Designing a minibinder against an MmcQ/YjbR family protein

A tryptophan on a strand of the target offers a binder two things: a broad aromatic ring to lie against and a backbone available for hydrogen bonding. Around it are more aromatic residues, an asparagine and several lysines. The target is an MmcQ/YjbR family DNA-binding protein from Bacteroidales, and the binder is a helical protein of 90 residues. All structures and binding outcomes here are computed, and none is measured.

Target sequence: MNIEDVRTFTLSLHEAVTEELFAGHWISFRIGGKWFLLMQLDAPEPRVAVKMLPEMAAELRERYDGVRPAYHMNKRHWSDLYLNLLDEDFVRQCIRESFWLVASKLPKGVRERLAGSEK

Starting binder sequence: QAFDDALKKVFEYFFGLFQSGKVTLDYLFDLFIDYAEKTGNKAMKALLEKAQKAYLARKADKSDKMKDDDKEQVFMQIMLIVYQGLKDAQ

Folding the sequences together gives this model.
Amino acid sequence: MNIEDVRTFTLSLHEAVTEELFAGHWISFRIGGKWFLLMQLDAPEPRVAVKMLPEMAAELRERYDGVRPAYHMNKRHWSDLYLNLLDEDFVRQCIRESFWLVASKLPKGVRERLAGSEK
Amino acid sequence: QAFDDALKKVFEYFFGLFQSGKVTLDYLFDLFIDYAEKTGNKAMKALLEKAQKAYLARKADKSDKMKDDDKEQVFMQIMLIVYQGLKDAQ
């Protein structure tokens, strides 16, 4: 799975997912204005940063060489996924879980708009 | 490399101060915008000023109060802009 595959998959998670290129080298992905995935486009080894619960991050980092503390983010809550060291379906699942972790904590009004209209 | 390691140490230093409440986002924006101006790093200054404008607009919006993780995201944004601006100037 390469970084373009990650971008395509991440944008497919919800119509309200937004991406922003910043500083010429980074793409951030947001839901409700909050980051849930960050990519450095020119990283020496292809990797993406995702949010994880600290207990899950500790477990996955111990089990998988391709899951490491985030290089540029808060290491307690963010992990780097090294795309050349991990199975594609595993990476997709980590991205889904980051999205849901962030989306579930959005303010009620924002969550209601993301769930669509209600009467 | 030694340059990346030095930047990582600077990041960890400011993160500790930020988490303990010893520095504010307002202070960090002013500090790094001034640094970018004094070193002639126009790209870094422009990106920091754009981010500062968005931060100040959100801070002034009483209907959308910034929580701790919102502030942490702004902190990370500042430090990524600074990191990349220094890297690009190297």
């Amino acid at each position: 799975m390469n970084i373009e595959d990650v971008r395509t998959f991440t944008l497919s998670l919800h119509e309200a997912v937004t991406e922003e290129l910043f500083a010429g080298h980074w793409i951030s992905f947001r839901i409700g204005g909050k980051w849930f995935l960050l990519m450095q486009l020119d990283a020496p080894e292809p990797r993406v940063a995702v949010k994880m619960l600290p207990e899950m991050a500790a477990e996955l980092r111990e089990r998988y060489d391709g899951v490491r503390p985030a290089y540029h983010m808060n290491k307690r809550h963010w992990s780097d996924l090294y795309l050349n060291l991990l199975d594609e379906d595993f990476v997709r699942q980590c991205i889904r879980e980051s999205f849901w972790l962030v989306a579930s904590k959005l303010p009620k009004g924002v969550r209601e708009r993301l769930a669509g209209s209600e009467k | 490399q030694a340059f990346d390691d030095a930047l990582k140490k600077v990041f960890e230093y400011f993160f500790g101060l930020f988490q303990s409440g010893k520095v504010t986002l307002d202070y960090l924006f002013d500090l790094f915008i001034d640094y970018a101006e004094k070193t002639g790093n126009k790209a870094m200054k422009a990106l920091l000023e754009k981010a500062q404008k968005a931060y100040l607009a959100r801070k002034a919006d009483k209907s959308d109060k910034m929580k701790d993780d919102d502030k942490e995201q702004v902190f990370m944004q500042i430090m990524l802009i600074v990191y990349q601006g220094l890297k690009d100037a190297q």

The starting binder works mainly through helix 4. Its Gln73, Met76, Gln77 and Leu80 gather around that tryptophan, target Trp35, while its Glu72 meets target Asn74 and its Gln84 meets target Trp26. Each variant makes one or two replacements in the best binder so far, called the template, and only an improvement is carried forward.

1. With glutamate 12 to glutamine and glutamate 72 to alanine, the predicted interface is far worse than the template's. Binder Glu12 only grazes target Lys75, whereas binder Glu72 rests against target Asn74 and hydrogen bonds to it. The variant cannot be placed reliably on the target. Alanine's inability to make that bond is a plausible cause, though the two replacements are not separated.

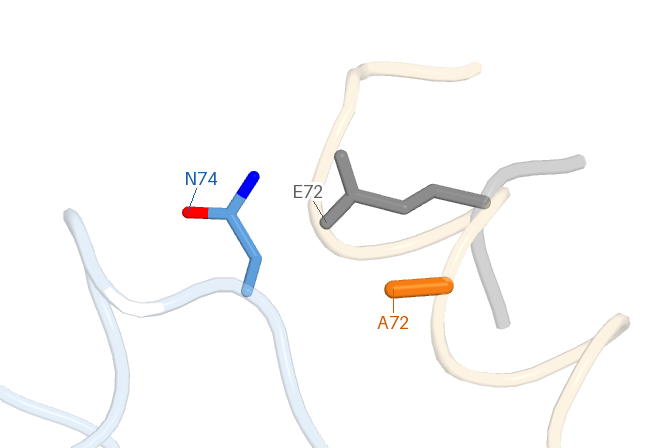
Glutamate 72 to alanine beside target Asn74, with the old side chain gray, the new one orange and target residues blue. The close-ups each come from a single predicted structure, whose polar contacts are dashed; only those that persist from model to model count as bonds in the text.

2. In silico, glutamate 72 to histidine should lower affinity for the target. No dependable pose emerges, and here a single replacement is responsible. Histidine can form hydrogen bonds, but its ring probably cannot reproduce the reach and geometry of glutamate toward target Asn74.

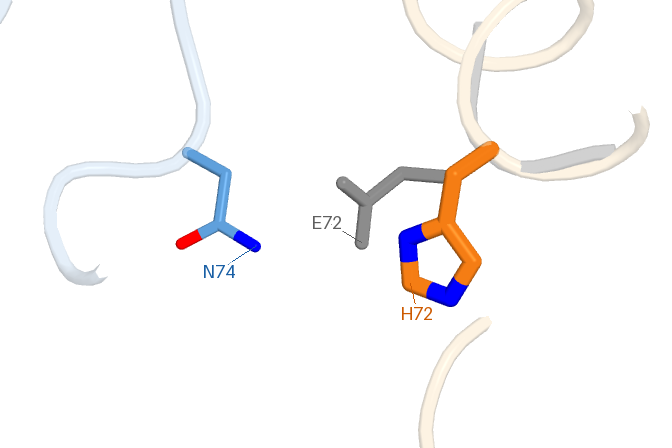
Glutamate 72 to histidine near target Asn74, with the variant laid onto the template's pose.

3. The modeled complex suggests that leucine 47 to asparagine with lysine 67 to aspartate greatly tightens binding. In helix 3, binder Asn47 touches target Ala23 as leucine does. In a binder loop, Lys67 has no lasting partner, but Asp67 forms a salt bridge with target Lys34. Binder Gln77 and Ile81 also gain contact with target Phe22. The charge reversal is an attractive explanation, although the gain belongs to the pair. This variant becomes the template.

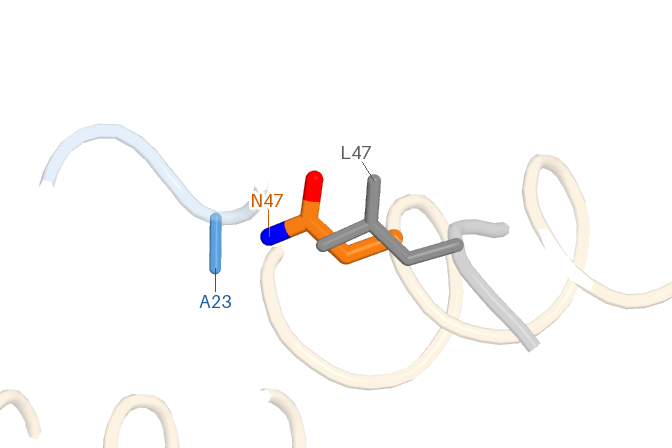
Leucine 47 to asparagine beside target Ala23.

4. When glutamate 12 to glutamine and glutamate 72 to phenylalanine enter the template, predicted binding weakens. Binder Gln12 loses glutamate's faint contact with target Lys75. Binder Phe72, whose ring lacks a polar group, merely brushes target Met73 and Asn74, and binder Phe15 leaves that asparagine too. Hydrophobic bulk seems a poor substitute for the hydrogen bond.

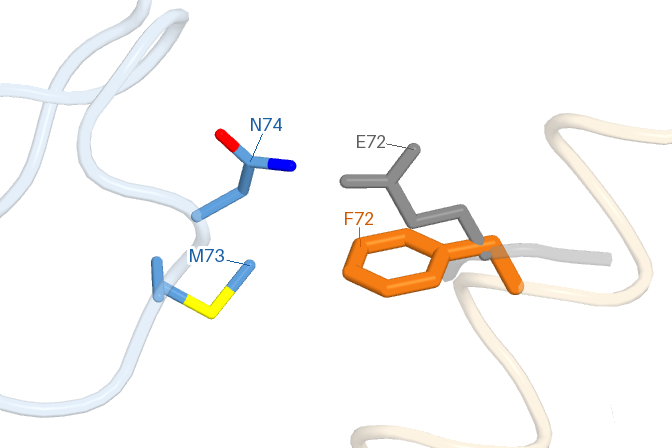
Glutamate 72 to phenylalanine with target Met73 and Asn74.

5. For aspartate 4 to isoleucine with glutamine 84 to tyrosine, the computed interface is much poorer than the template's. Binder position 4 loses its hydrogen bond to target Tyr71. Binder Tyr84 still lies against target His25 and Trp26, but leaves target Ala23 and bonds to target Gln40 instead of Trp26. Contacts farther away also disappear, including binder Met76 against target Trp35, suggesting that the whole binder shifts.

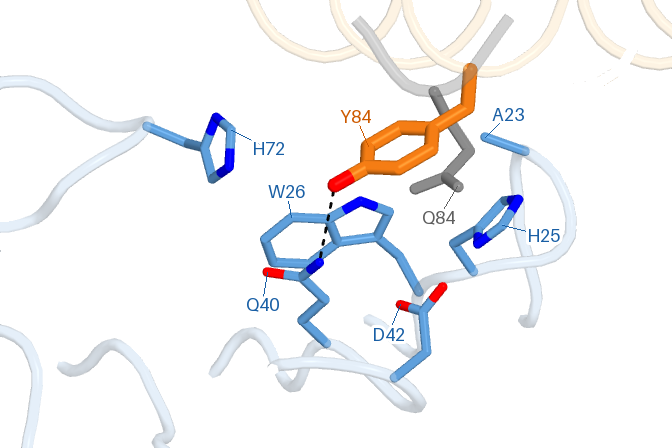
Glutamine 84 to tyrosine with target Ala23, His25, Trp26 and Gln40.

6. By computation, tyrosine 83 to phenylalanine should leave affinity about the same. Binder Tyr83 lies against target Trp26 and His72, while phenylalanine only skims the histidine. Binder Phe11 meanwhile gains contact with target Met73, perhaps compensating. The hydroxyl appears dispensable here, but the template keeps tyrosine.

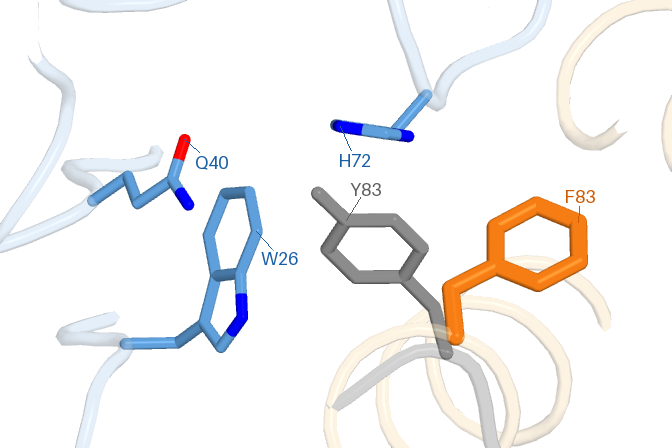
Tyrosine 83 to phenylalanine with target Trp26, Gln40 and His72.

7. The model suggests that asparagine 47 to aspartate makes little difference to binding. The two side chains have nearly the same shape, and both touch target Ala23. An alanine offers no charge to pair with, which may explain the indifference.

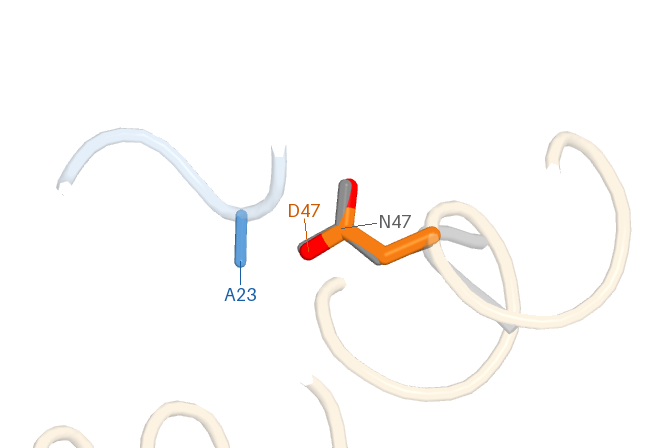
Asparagine 47 to aspartate beside target Ala23.

8. When glutamate 72 to threonine is introduced, binding is predicted to weaken sharply. The variant has no trustworthy pose from which to read contacts. Threonine is polar, but probably too short to replace the bond to target Asn74, and its branching next to the backbone is also unfavorable in a helix.

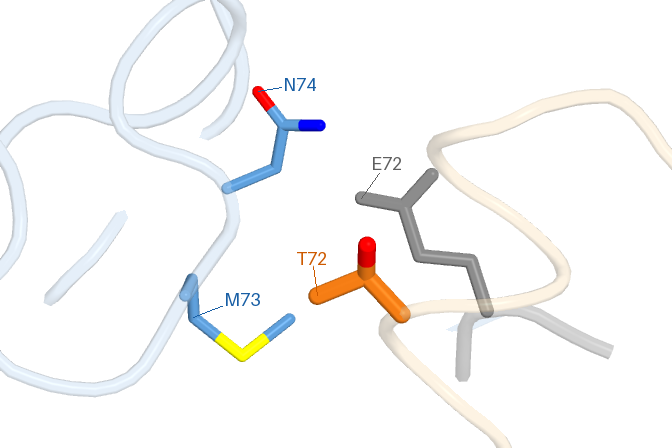
Glutamate 72 to threonine with target Met73 and Asn74.

9. With aspartate 67 to glycine and methionine 76 to tryptophan, the modeled interface is worse than the template's. Glycine gives up the salt bridge to target Lys34. Binder Met76 fits among target Trp35, Met73 and Trp78, whereas the bulkier tryptophan leaves both rings and lies along target His72, Met73 and Asn74. Either the missing charge or the altered packing could account for the decline.

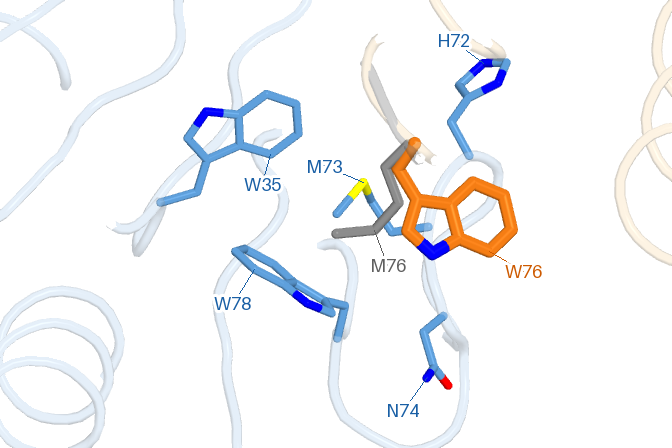
Methionine 76 to tryptophan with target Trp35, His72, Met73, Asn74 and Trp78.

10. In silico, isoleucine 81 to tyrosine with glutamine 84 to leucine should lower affinity greatly. In the template, binder Ile81 leans on target Phe22 and binder Gln84 hydrogen bonds to target Trp26. The variant finds no convincing placement. Leucine cannot supply that bond and tyrosine may crowd the phenylalanine, but their shares of the loss are unknown.

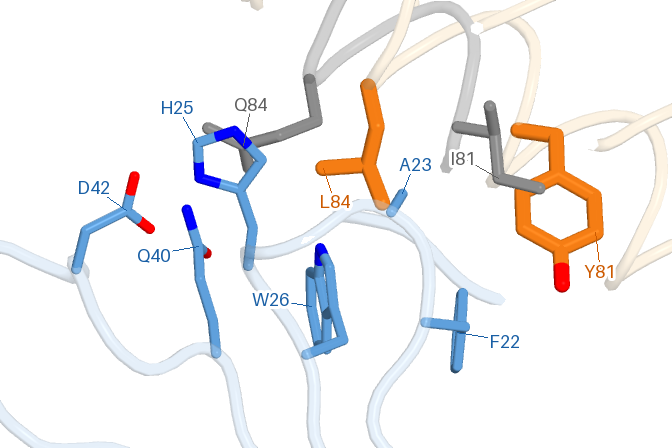
Isoleucine 81 to tyrosine and glutamine 84 to leucine with target Phe22, Ala23, His25 and Trp26.

11. The modeled complex suggests that glutamate 72 to methionine loosens binding by a large margin. Methionine keeps no stable contact with target Asn74 or its neighbors. Binder Asp88 loses its bond to target His25, and binder Arg58 approaches the like charge of target Lys34. A new salt bridge from binder Asp69 to target Lys51 does not make up the difference. Length without a carboxylate appears insufficient.

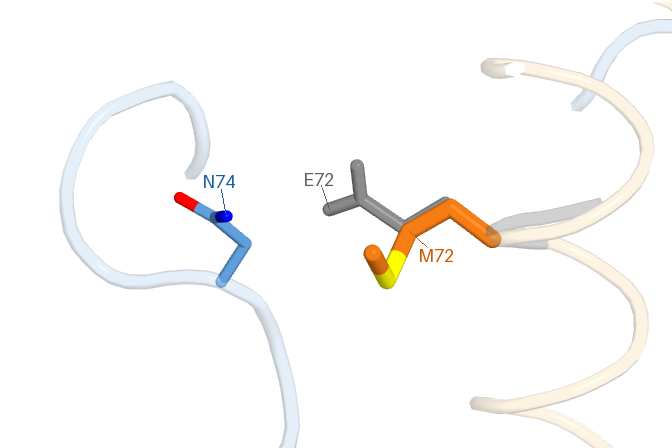
Glutamate 72 to methionine beside target Asn74.

12. When aspartate 67 to glutamate and leucine 80 to proline are introduced, expected binding falls steeply, and the pose becomes uncertain. Binder Leu80 normally nestles among target Phe22, Trp26, Trp35, Leu38 and His72. Proline would fill less of this pocket and disrupt the helix's backbone hydrogen bonding. It is the likelier culprit, since glutamate retains the charge that pairs with target Lys34.

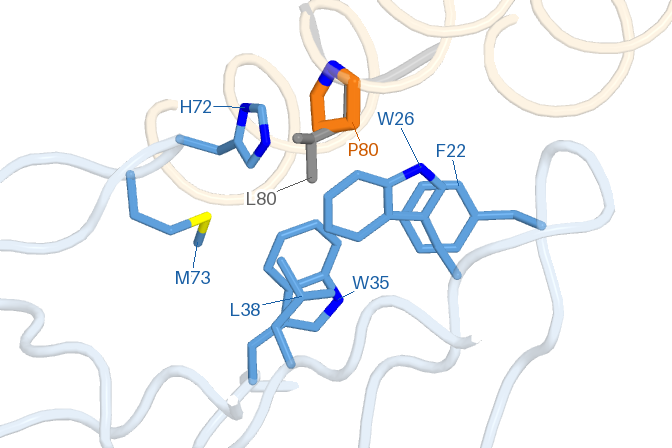
Leucine 80 to proline among target Phe22, Trp26, Trp35, Leu38 and His72, with the variant laid onto the template's pose.

13. With lysine 8 to aspartate, the predicted interface is far better than the template's. Binder Lys8, in helix 1, simply rests on target Tyr71. Aspartate keeps that contact and adds a hydrogen bond to the backbone of target His72 and a salt bridge with target Lys75. Binder Gln1 and Asp5 now bond to the same tyrosine, and binder Phe11 reaches target His72, although binder Asp88 loses its bond to target His25. Complementary charge apparently seats helix 1 against this target loop. This variant becomes the template.

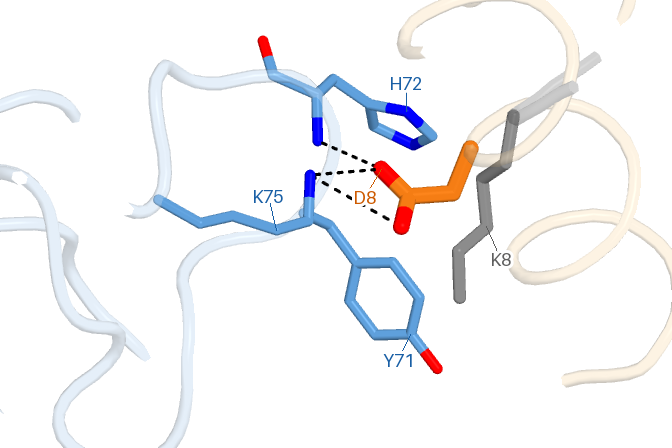
Lysine 8 to aspartate with target Tyr71, His72 and Lys75.

14. By computation, glutamine 73 to glutamate with aspartate 88 to serine should scarcely alter affinity. Binder Glu73 keeps hold of target Trp35 and trades contacts with target Gly33 and Lys34 for a salt bridge to target Arg30. Binder Ser88 removes a negative charge near target Asp42 and lightly touches target His25. Any benefit may be offset as binder Leu80 withdraws from target Trp35 and Leu38.

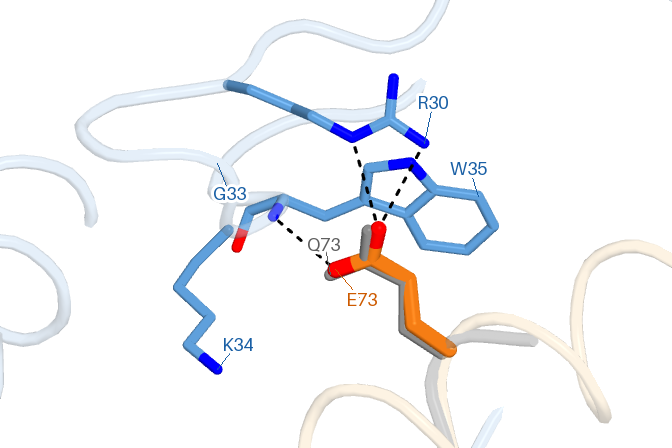
Glutamine 73 to glutamate with target Arg30, Gly33, Lys34 and Trp35.

15. The model suggests that glutamine 77 to histidine leaves binding much as it is. Both side chains lie against target Phe22 and Trp35, so covering those rings may matter more than the exact polar group. At the edges, binder Asp88 regains its bond to target His25, while other contacts lapse, including binder Gln1 with target Tyr71.

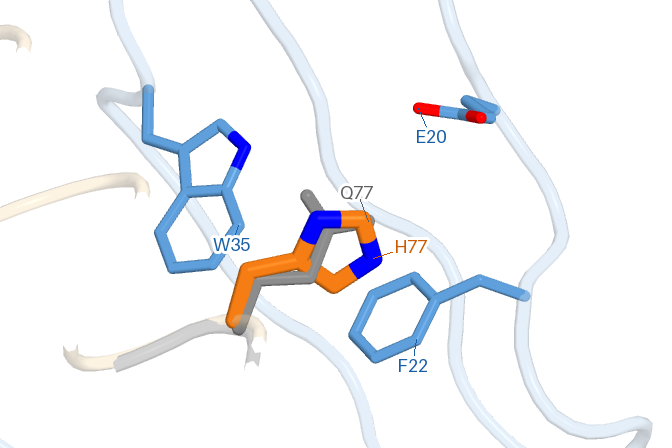
Glutamine 77 to histidine with target Glu20, Phe22 and Trp35.

16. When aspartate 67 to glutamate is introduced alone, predicted binding is essentially unchanged. The longer side chain loses the salt bridge to target Lys34, but binder Asp69 takes it over. Neighboring acids seem able to share this role. The result also strengthens the suspicion that proline causes the decline in variant 12, although the templates differ.

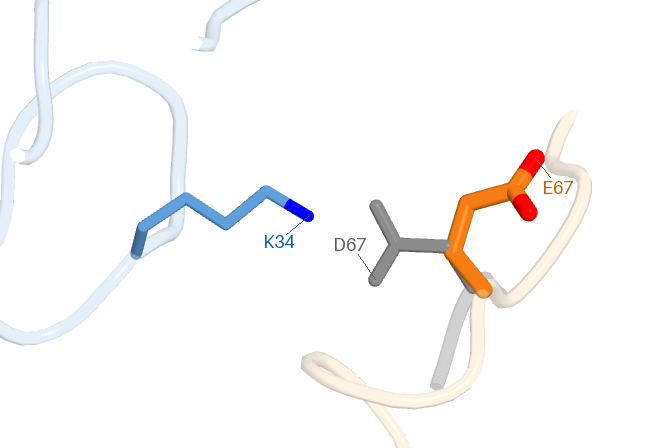
Aspartate 67 to glutamate near target Lys34.

17. For glutamine 1 to serine with glutamine 73 to aspartate, the computed interface is about equal to the template's. Serine drops the bond to target Tyr71. Aspartate lets go of target Gly33 and Lys34 but preserves both the packing and the backbone bond at target Trp35. Binder Gln77 gains a bond to target Glu20, while binder Gln84, Lys87 and Asp88 lose interactions with target Asp42. These changes appear minor or mutually offsetting.

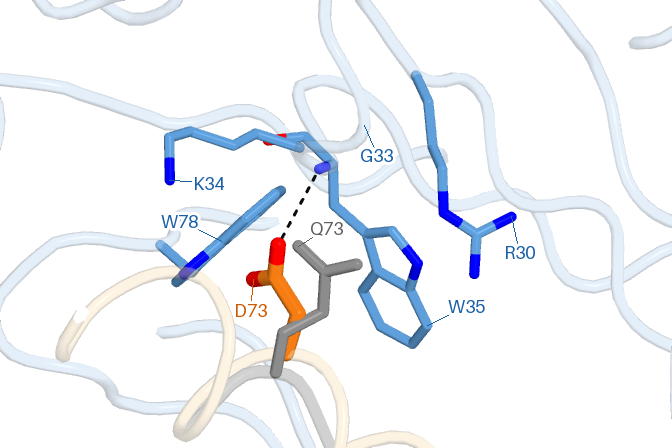
Glutamine 73 to aspartate with target Arg30, Gly33, Lys34, Trp35 and Trp78.

18. In silico, glutamine 73 to glutamate alone should not appreciably change affinity. As in variant 14, a salt bridge to target Arg30 replaces the contacts with target Gly33 and Lys34, and the backbone bond to target Trp35 persists. Binder Leu80 again parts from target Trp35 and Leu38. A new salt bridge may bring no net benefit when packing is lost alongside it.

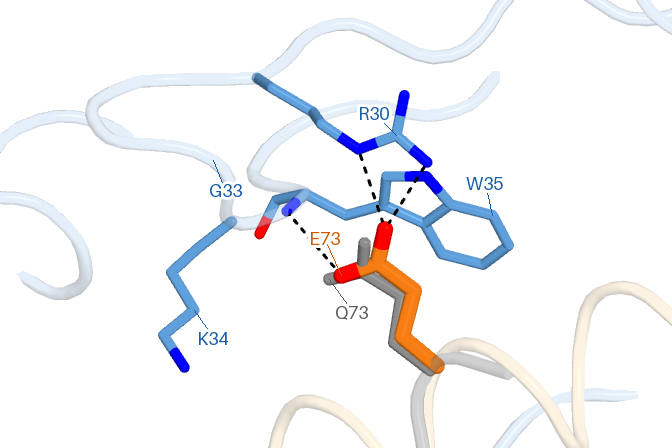
Glutamine 73 to glutamate beside target Arg30, Gly33, Lys34 and Trp35.

The best design overall is variant 13, which carries lysine 8 to aspartate, leucine 47 to asparagine and lysine 67 to aspartate. It is predicted to bind far better than the starting binder, and its interface is modeled with confidence.

Final binder sequence: QAFDDALDKVFEYFFGLFQSGKVTLDYLFDLFIDYAEKTGNKAMKANLEKAQKAYLARKADKSDKMDDDDKEQVFMQIMLIVYQGLKDAQ

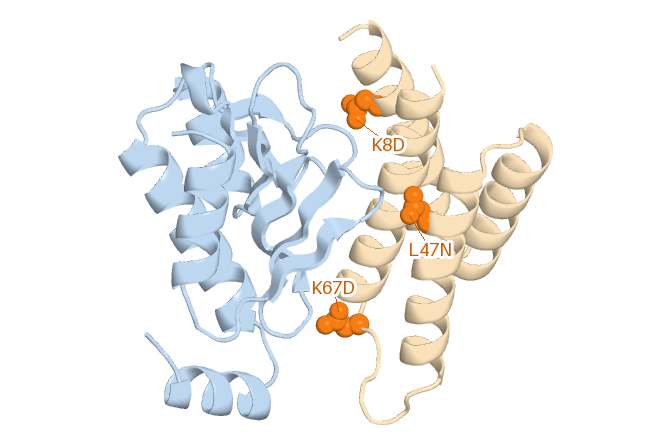
The whole final complex, with the target pale blue, the binder pale orange and the side chains that differ from the start as orange spheres.

The predictions favor a binder that lays aliphatic side chains against the target's aromatic patch. On helix 4, Met76 fits against target Trp35 and Trp78, Leu80 sits among target Phe22, Trp26 and Trp35, and Ile81 covers target Phe22. Polar residues flank this core. Binder Glu72, bonded to target Asn74, is the clearest requirement, since every variant that replaces it fares worse. Binder Gln84, bonded to target Trp26, also looks worth keeping, though that evidence comes only from paired replacements.

Around the core, the predictions favor acids facing the target's lysines: aspartate at binder position 8 for target Lys75, and probably an acid at or near binder position 67 for target Lys34. Binder positions 47, 73, 77 and 83 tolerate the similar side chains tried, with position 73 always retaining its bond to the backbone of target Trp35. The models argue against placing lysine opposite the target's lysines and against removing the carboxylate at binder position 72. Less directly, they discourage large rings at binder positions 76, 81 and 84, and proline within helix 4.